Designing a minibinder for a cyanovirin-N domain-containing protein

The target is a cyanovirin-N domain-containing protein from Pseudomonadota, or possibly one domain of it: MKNFFLTAAFVCAAGGAYAAPSTFQQTCSNIEFAYLGSDAGVAATCLTAAGAPNQTSIVVPGISNENGTLTRSGGASSFQKSCGNIDIQITGTAGVFLTALCRDGNGNSQSTSIEIEGLGNNDGNLAF

The starting design is a 76-residue minibinder: QSFNLDEEKIEKMLESLKTVPASERPRAGRLMNRLLYNLDFFIDLEKDEELKKKMIYYFYKSAYYMEKYGFKPKIQ

This is the structural model for those sequences.
Amino acid sequence: MKNFFLTAAFVCAAGGAYAAPSTFQQTCSNIEFAYLGSDAGVAATCLTAAGAPNQTSIVVPGISNENGTLTRSGGASSFQKSCGNIDIQITGTAGVFLTALCRDGNGNSQSTSIEIEGLGNNDGNLAF
Amino acid sequence: QSFNLDEEKIEKMLESLKTVPASERPRAGRLMNRLLYNLDFFIDLEKDEELKKKMIYYFYKSAYYMEKYGFKPKIQ
């Protein structure tokens, strides 16, 4: 029992740079990538605490295209400027992923993905 | 890996714009704008001139149908 809790605690402590997995997919439907003006975002229909459906969207920050690979960055996302076929895939226990075809620096395009971390549903509104 | 130009699917999407229920119009607009952005992205990459012409045709047709039925294209 102690080793079991210690192992879990070490994983949490060692993951200081890790964000929590997204949870909004448990109570939201019609989950889609959306262009929100010039920004990259997620749109969905999320259940409120009272169980009513609410249409909601949120800008997804911190993602850029580096030479055809989606990578984490600071500030506003920029990948949507040089990527197309952007979609959201939900893989059960593996999490929620942005998938895209992104231009590299060689005139080609690369298939790439990155997890959307820490996105939840707060009383029918998408929130990080 | 590549955008699949499904002409039949696009034509059905365009026809459906006429009868989209009011509650679904914001989502329909977002989906149509994803189509326009993807067409623009793949037009720039496409080397097959015949396919490129079809993609350009559907880009402008889709923007036209959006405006016709009161949706706002975000890229022209």

The site is made mostly of strands and loops. The binder's second helix lies across it, from the target's Glu32 and Tyr35, past its Cys83 to Asn85 loop, to its Leu101 and Arg103. All structures and binding effects here are computed, not measured. Each variant is compared with the working design, the best one so far.

Would a variant with glutamate in place of Leu45 and serine in place of Lys74 outcompete the starting design? Leu45, on the second helix, grazes the target's Arg103 and Ser109, while Lys74, in a loop, has no lasting partner. Yes, it is predicted to, and both changes are kept. Glu45 forms a salt bridge with that arginine and a hydrogen bond with that serine, and Ser74 rests against the target's Gly37, hydrogen-bonding to its backbone. Either change could explain the gain.

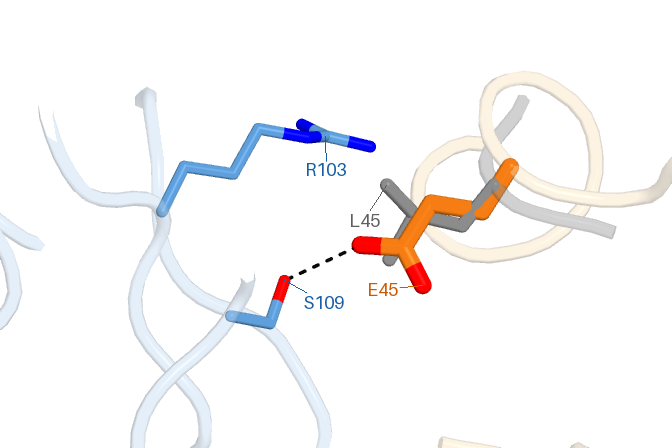
Glutamate (orange) in place of Leu45 (gray), with the target's Arg103 and Ser109 (blue). Throughout, dashed lines are the polar contacts of just the one model drawn; the description keeps to bonds found in a majority of the models.

Do lysine in place of Arg27 and tyrosine in place of Asn33 strengthen or weaken the complex? On the second helix, Arg27 forms a salt bridge with the target's Glu32, and Asn33 brushes the target's Tyr35. They weaken it in the model and are dropped. Tyr33 leans on the target's Tyr35, but Lys27 holds nothing steadily, and the binder's Ser23 and Ser74 lose contacts too. Lysine may be too short to keep the bridge.

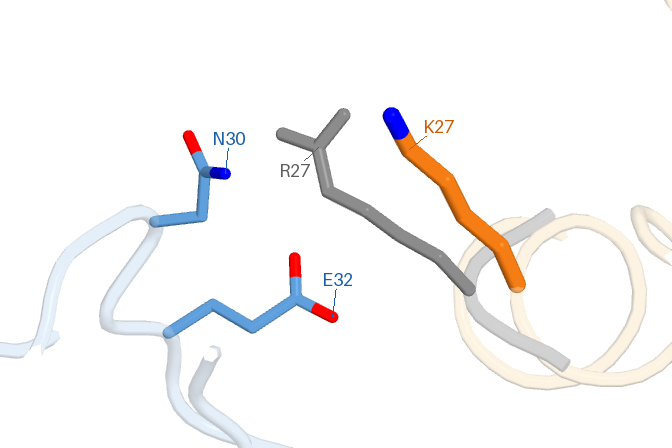
Lysine in place of Arg27, with the target's Asn30 and Glu32.

Is histidine in place of Tyr37 expected to increase affinity? This helix residue lies against the target's Tyr35 and hydrogen-bonds to the target's Gly37 backbone. Yes, an increase is expected, and His37 joins the working design. It keeps the tyrosine contact but gives up the hydrogen bond, so the contacts alone do not explain the gain.

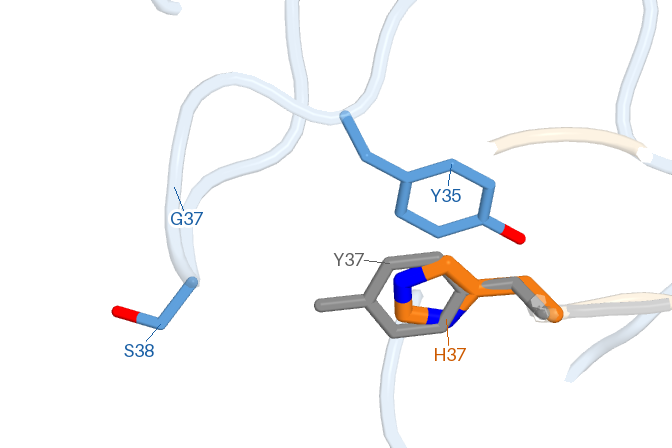
Histidine in place of Tyr37, with the target's Tyr35, Gly37 and Ser38.

With histidine in place of Asn38 and arginine in place of Phe42, would the complex be more or less stable? From the same helix, Asn38 hydrogen-bonds to the target's Asn85 backbone, and Phe42 covers the target's Asn85 and Leu101. Much less stable, by prediction, so neither is kept. The variant cannot be placed reliably on the target. Disturbing a backbone hydrogen bond and putting a charge beside a leucine could each be costly.

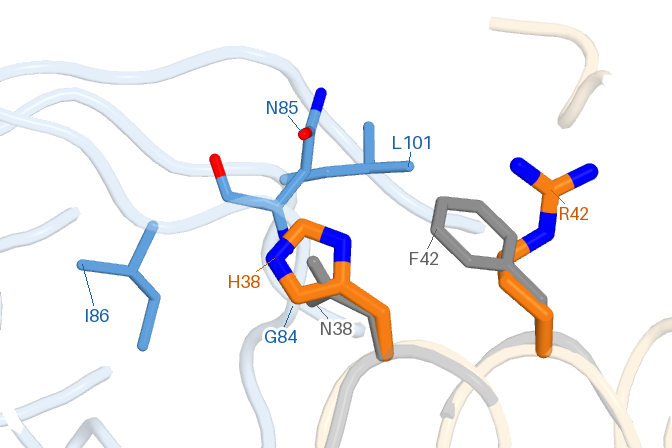
Histidine in place of Asn38 and arginine in place of Phe42, laid onto the working design's pose, with the target's Gly84, Asn85, Ile86 and Leu101.

Does the binder hold on more tightly with just threonine in place of Phe42, the ring over the target's Asn85 and Leu101? Seemingly not; its modelled grip loosens, and Phe42 stays. Thr42 makes no lasting contact, and neighbouring Phe41 loses a backbone hydrogen bond to the target's Arg103, although the binder's Gln1 and Arg27 gain contacts. Threonine is probably too small to cover this patch.

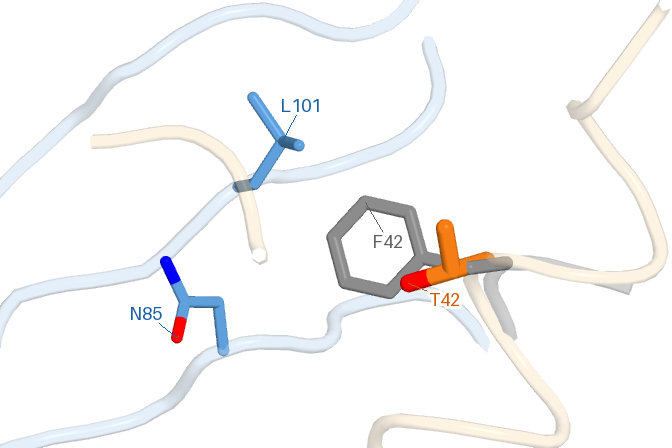
Threonine in place of Phe42, with the target's Asn85 and Leu101.

Would a variant with isoleucine in place of Arg34 and glutamine in place of Phe41 outcompete the working design? Both sit on the second helix: Arg34 touches the target's Tyr35 and pairs with its Asp87, while Phe41 nestles among the target's Ser82, Cys83, Gly84, Leu101 and Arg103. No, it is predicted to lose badly and is set aside. No trustworthy binding arrangement emerges. Losing the well-surrounded ring is a plausible cause, though the lost salt bridge may matter too.

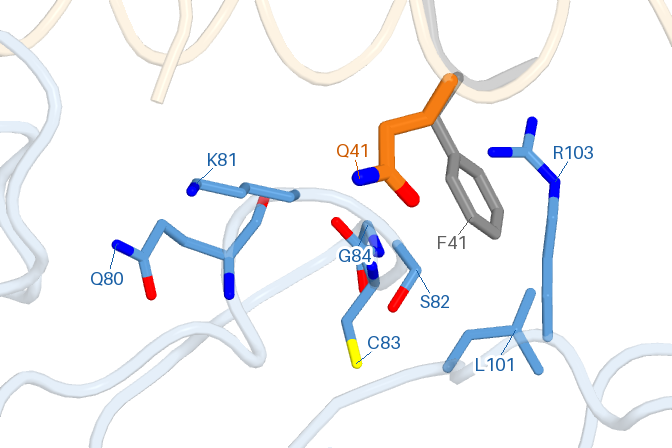
Glutamine in place of Phe41, laid onto the working design's pose, with target residues including Ser82, Cys83, Gly84, Leu101 and Arg103.

Does glutamine in place of Phe41 strengthen or weaken the complex when paired instead with threonine in place of Pro26? The proline, early in the helix, only skims the target's Gln55. The pair greatly weakens the predicted complex and is discarded. Again the binder finds no convincing placement. Suspicion falls on the shared change, since a flexible, polar glutamine is a poor substitute for an aromatic ring, but neither variant isolates it.

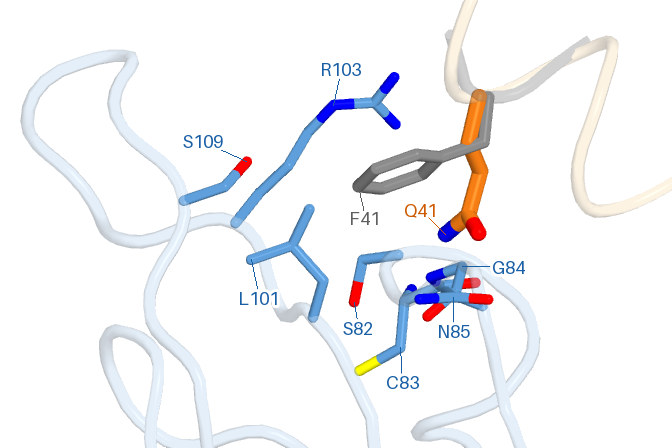
Glutamine in place of Phe41, laid onto the working design's pose, with target residues including Cys83, Asn85, Leu101, Arg103 and Ser109.

Is tyrosine in place of Phe3, a loop residue with no regular target contact, expected to increase affinity? No change is expected, and Phe3 stays. Tyr3 does not engage the target either, so its added hydroxyl presumably has nothing to offer.

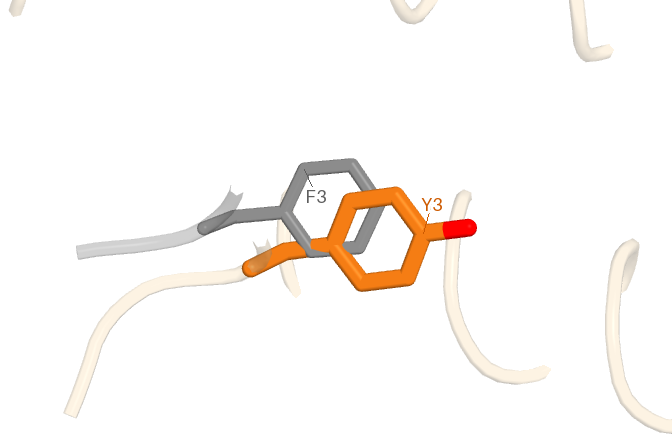
Tyrosine in place of Phe3, with no target residue near enough to draw.

If serine went in place of His37, which lies against the target's Tyr35, would the complex be more or less stable? Far less stable in the model, so His37 remains. Ser37 still touches that tyrosine. Elsewhere, the binder's Arg30 gains a salt bridge to the target's Glu32, while the binder's Arg27 and Ser23 lose contacts. Both histidine and tyrosine fare better here than serine, which suggests that a ring's broad surface matters.

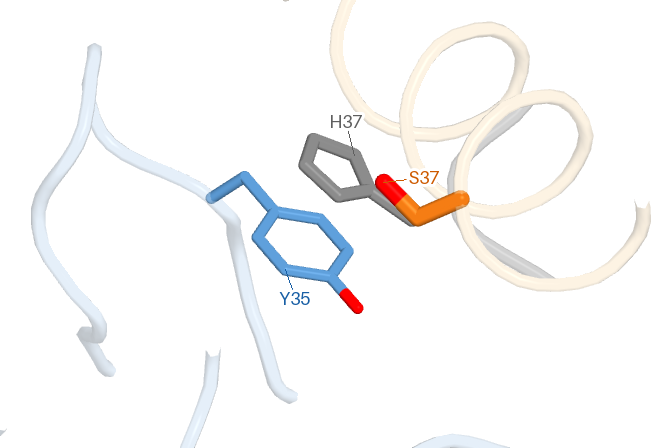
Serine in place of His37, with the target's Tyr35.

Would a variant with glutamine in place of Asn38 and glutamate in place of Asp44 outcompete the working design? Asn38 bonds to the target's Asn85 backbone, and Asp44, late in the helix, pairs with the target's Arg103. No, it is predicted to lose and is not kept. Gln38 still hydrogen-bonds to that asparagine, though no longer to its backbone, Glu44 keeps the salt bridge, and the binder's Arg34 gains a bond to the target's Ile86 backbone. One of the lengthened side chains may fit less well.

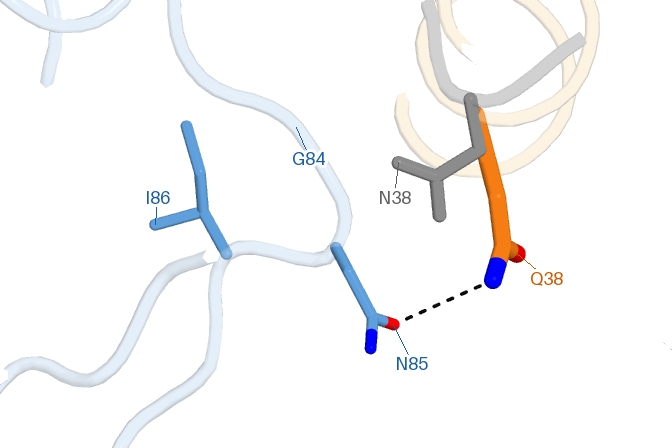
Glutamine in place of Asn38, with the target's Gly84, Asn85 and Ile86.

Does glycine in place of Ser23 strengthen or weaken the complex? This residue, near the start of the helix, hydrogen-bonds through its backbone to the target's Gln55. It is predicted to do neither, and Ser23 stays. Gly23 makes the same bond, which needs no side chain.

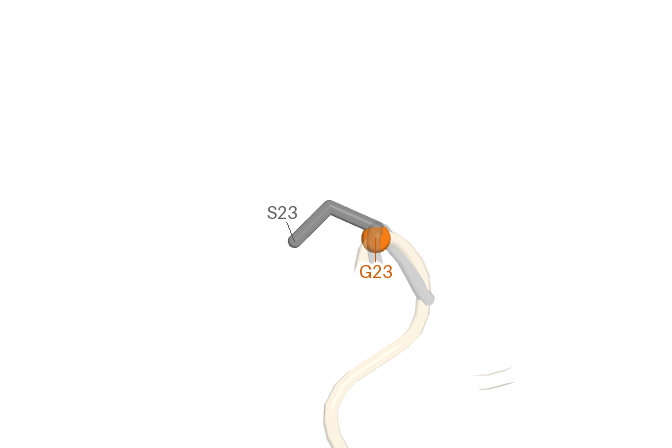
Glycine in place of Ser23, with no target residue near enough to draw.

Are isoleucine in place of Arg30 and arginine in place of Leu31 expected to increase affinity? Of these helix neighbours, Arg30 rests on the target's Ala34 and Ala43, and Leu31 hardly reaches the target's Glu32. Yes, an increase is expected, and both are carried forward. Ile30 stays against the target's Ala34, while Arg31 forms a salt bridge with the target's Glu32 and a hydrogen bond with its Asn30. The binder's Arg27 also engages that asparagine, though Ser23 loses its bond. Together the changes seem to put nonpolar surface over an alanine and positive charge beside an acid.

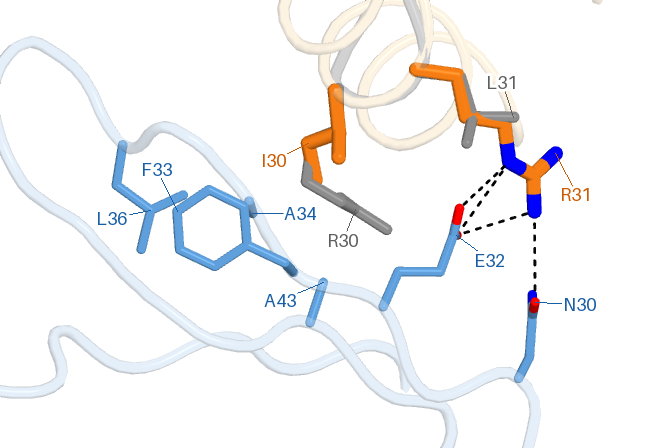
Isoleucine in place of Arg30 and arginine in place of Leu31, with target residues including Asn30, Glu32, Ala34 and Ala43.

If leucine went back in place of Glu45, would the complex be more or less stable? By now the glutamate's steady contact is a hydrogen bond to the target's Ser109. About equally stable, by prediction, so Glu45 stays. Leu45 merely brushes that serine, which the binder's Gln1 now engages, and the binder's Arg27, Arg31 and Arg34 lose hydrogen bonds. Glutamate appears dispensable here, hinting that Ser74 mattered more in their joint gain, though the design has since changed.

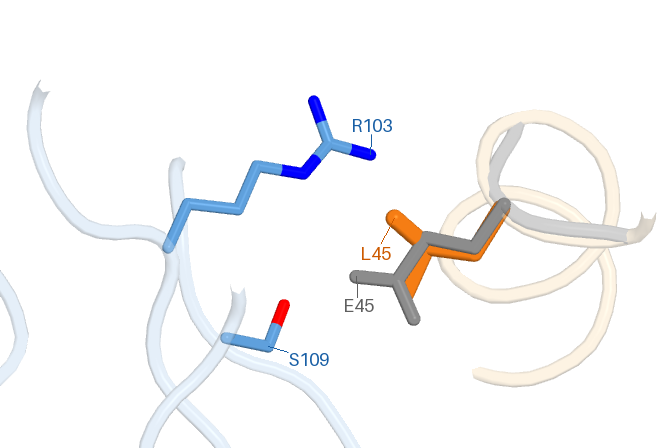
Leucine in place of Glu45, with the target's Arg103 and Ser109.

Does the binder hold on more tightly with leucine in place of Phe42, over the target's Asn85 and Leu101? Seemingly not; its computed grip loosens, and the change is dropped. Like threonine, leucine makes no lasting contact, and Phe41 again loses its backbone bond to the target's Arg103. The binder's Arg27 and Arg34 also lose hydrogen bonds. Being hydrophobic is apparently not enough without the ring's reach.

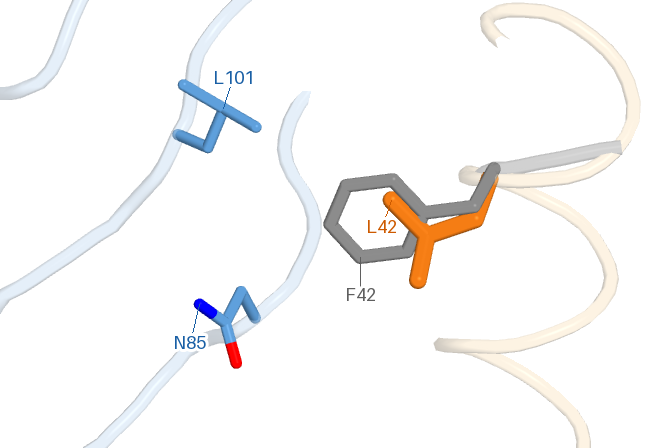
Leucine in place of Phe42, with the target's Asn85 and Leu101.

Does glutamate in place of Asp44, the partner of the target's Arg103, strengthen or weaken the complex on its own? Neither, in the model, and Asp44 is retained. The salt bridge survives the extra length. This points to Gln38 as the likelier cause of the earlier paired loss, albeit in a somewhat different design.

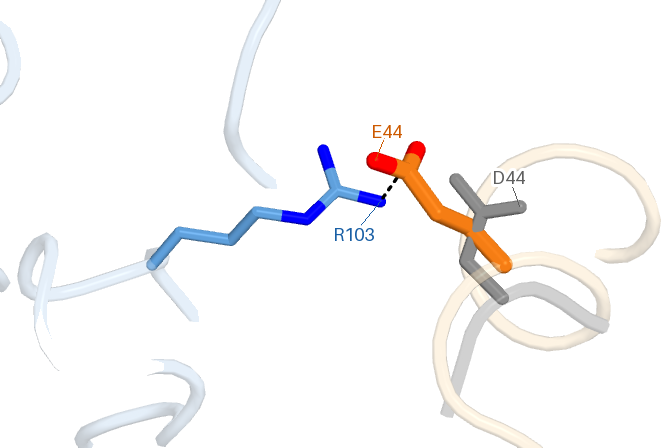
Glutamate in place of Asp44, with the target's Arg103.

Are serine in place of Phe41 and threonine in place of Ser74 expected to increase affinity? Phe41 sits between the target's Ser82 to Gly84 stretch and its Leu101 and Arg103, and Ser74 touches the target's Gly37. No; a large decrease is expected, and neither is kept. Both new residues lack steady contacts, and the binder sits differently on the target. This fits a role for Phe41 as an anchor, although Thr74 may contribute.

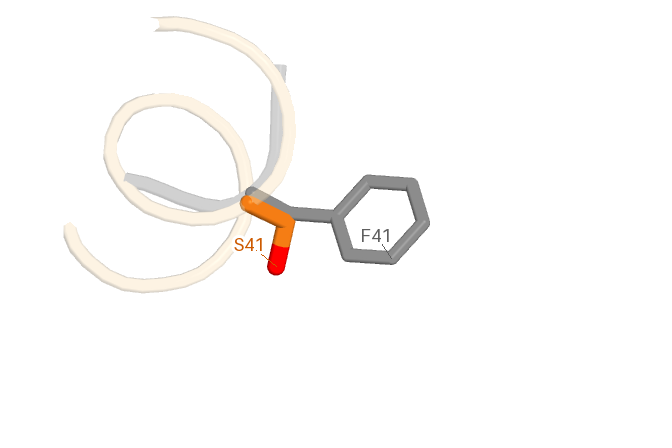
Serine in place of Phe41, with the old binder laid onto the new pose and no target residue near enough to draw.

Does a variant with phenylalanine in place of Arg34 and glutamine in place of Glu45 hold on more tightly? Arg34 now pairs with the target's Glu32, lies along its Phe33 and Tyr35, and bonds to its Phe33 backbone; Glu45 bonds to the target's Ser109. Seemingly not; the predicted grip loosens, and the working design stands. Phe34 keeps the aromatic neighbours but loses the polar contacts, while Gln45 hydrogen-bonds to the target's Arg103 and Ser109. Since position 45 tolerates leucine, losing the arginine is the likelier cause.

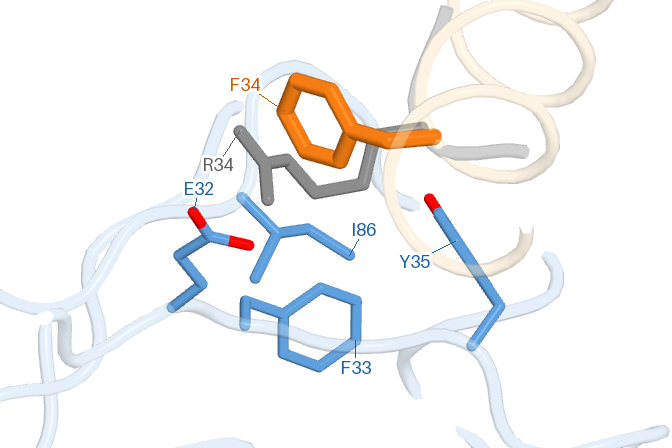
Phenylalanine in place of Arg34, with the target's Glu32, Phe33, Tyr35 and Ile86.

The best design overall carries Ile30, Arg31, His37, Glu45 and Ser74, and is predicted to bind far better than the start, with a confidently modelled interface: QSFNLDEEKIEKMLESLKTVPASERPRAGIRMNRLLHNLDFFIDEEKDEELKKKMIYYFYKSAYYMEKYGFKPSIQ

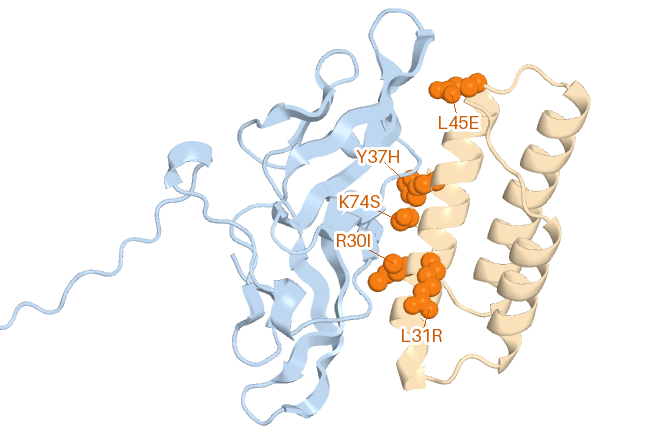
The final complex, with the target pale blue, the binder pale orange and side chains that differ from the start as orange spheres.

What, then, does this target want? The predictions favor a helix with arginines at binder positions 27, 31 and 34 around the target's Glu32, and accommodate isoleucine at 30 over the target's Ala34. They favor a ring at 37 against the target's Tyr35, with histidine the best of those tried, and probably asparagine at 38 to meet the target's Asn85 backbone. Further along, they favor phenylalanines at 41 and 42 beside the target's Leu101, and accept either acid at 44 opposite its Arg103. Serine at 74 may help against the target's Gly37, while binder positions 3, 23 and 45 show some freedom. The predictions argue against trading the rings at 37, 41 or 42 for nonaromatic side chains and, less certainly, against replacing Arg27, Arg34 or Asn38.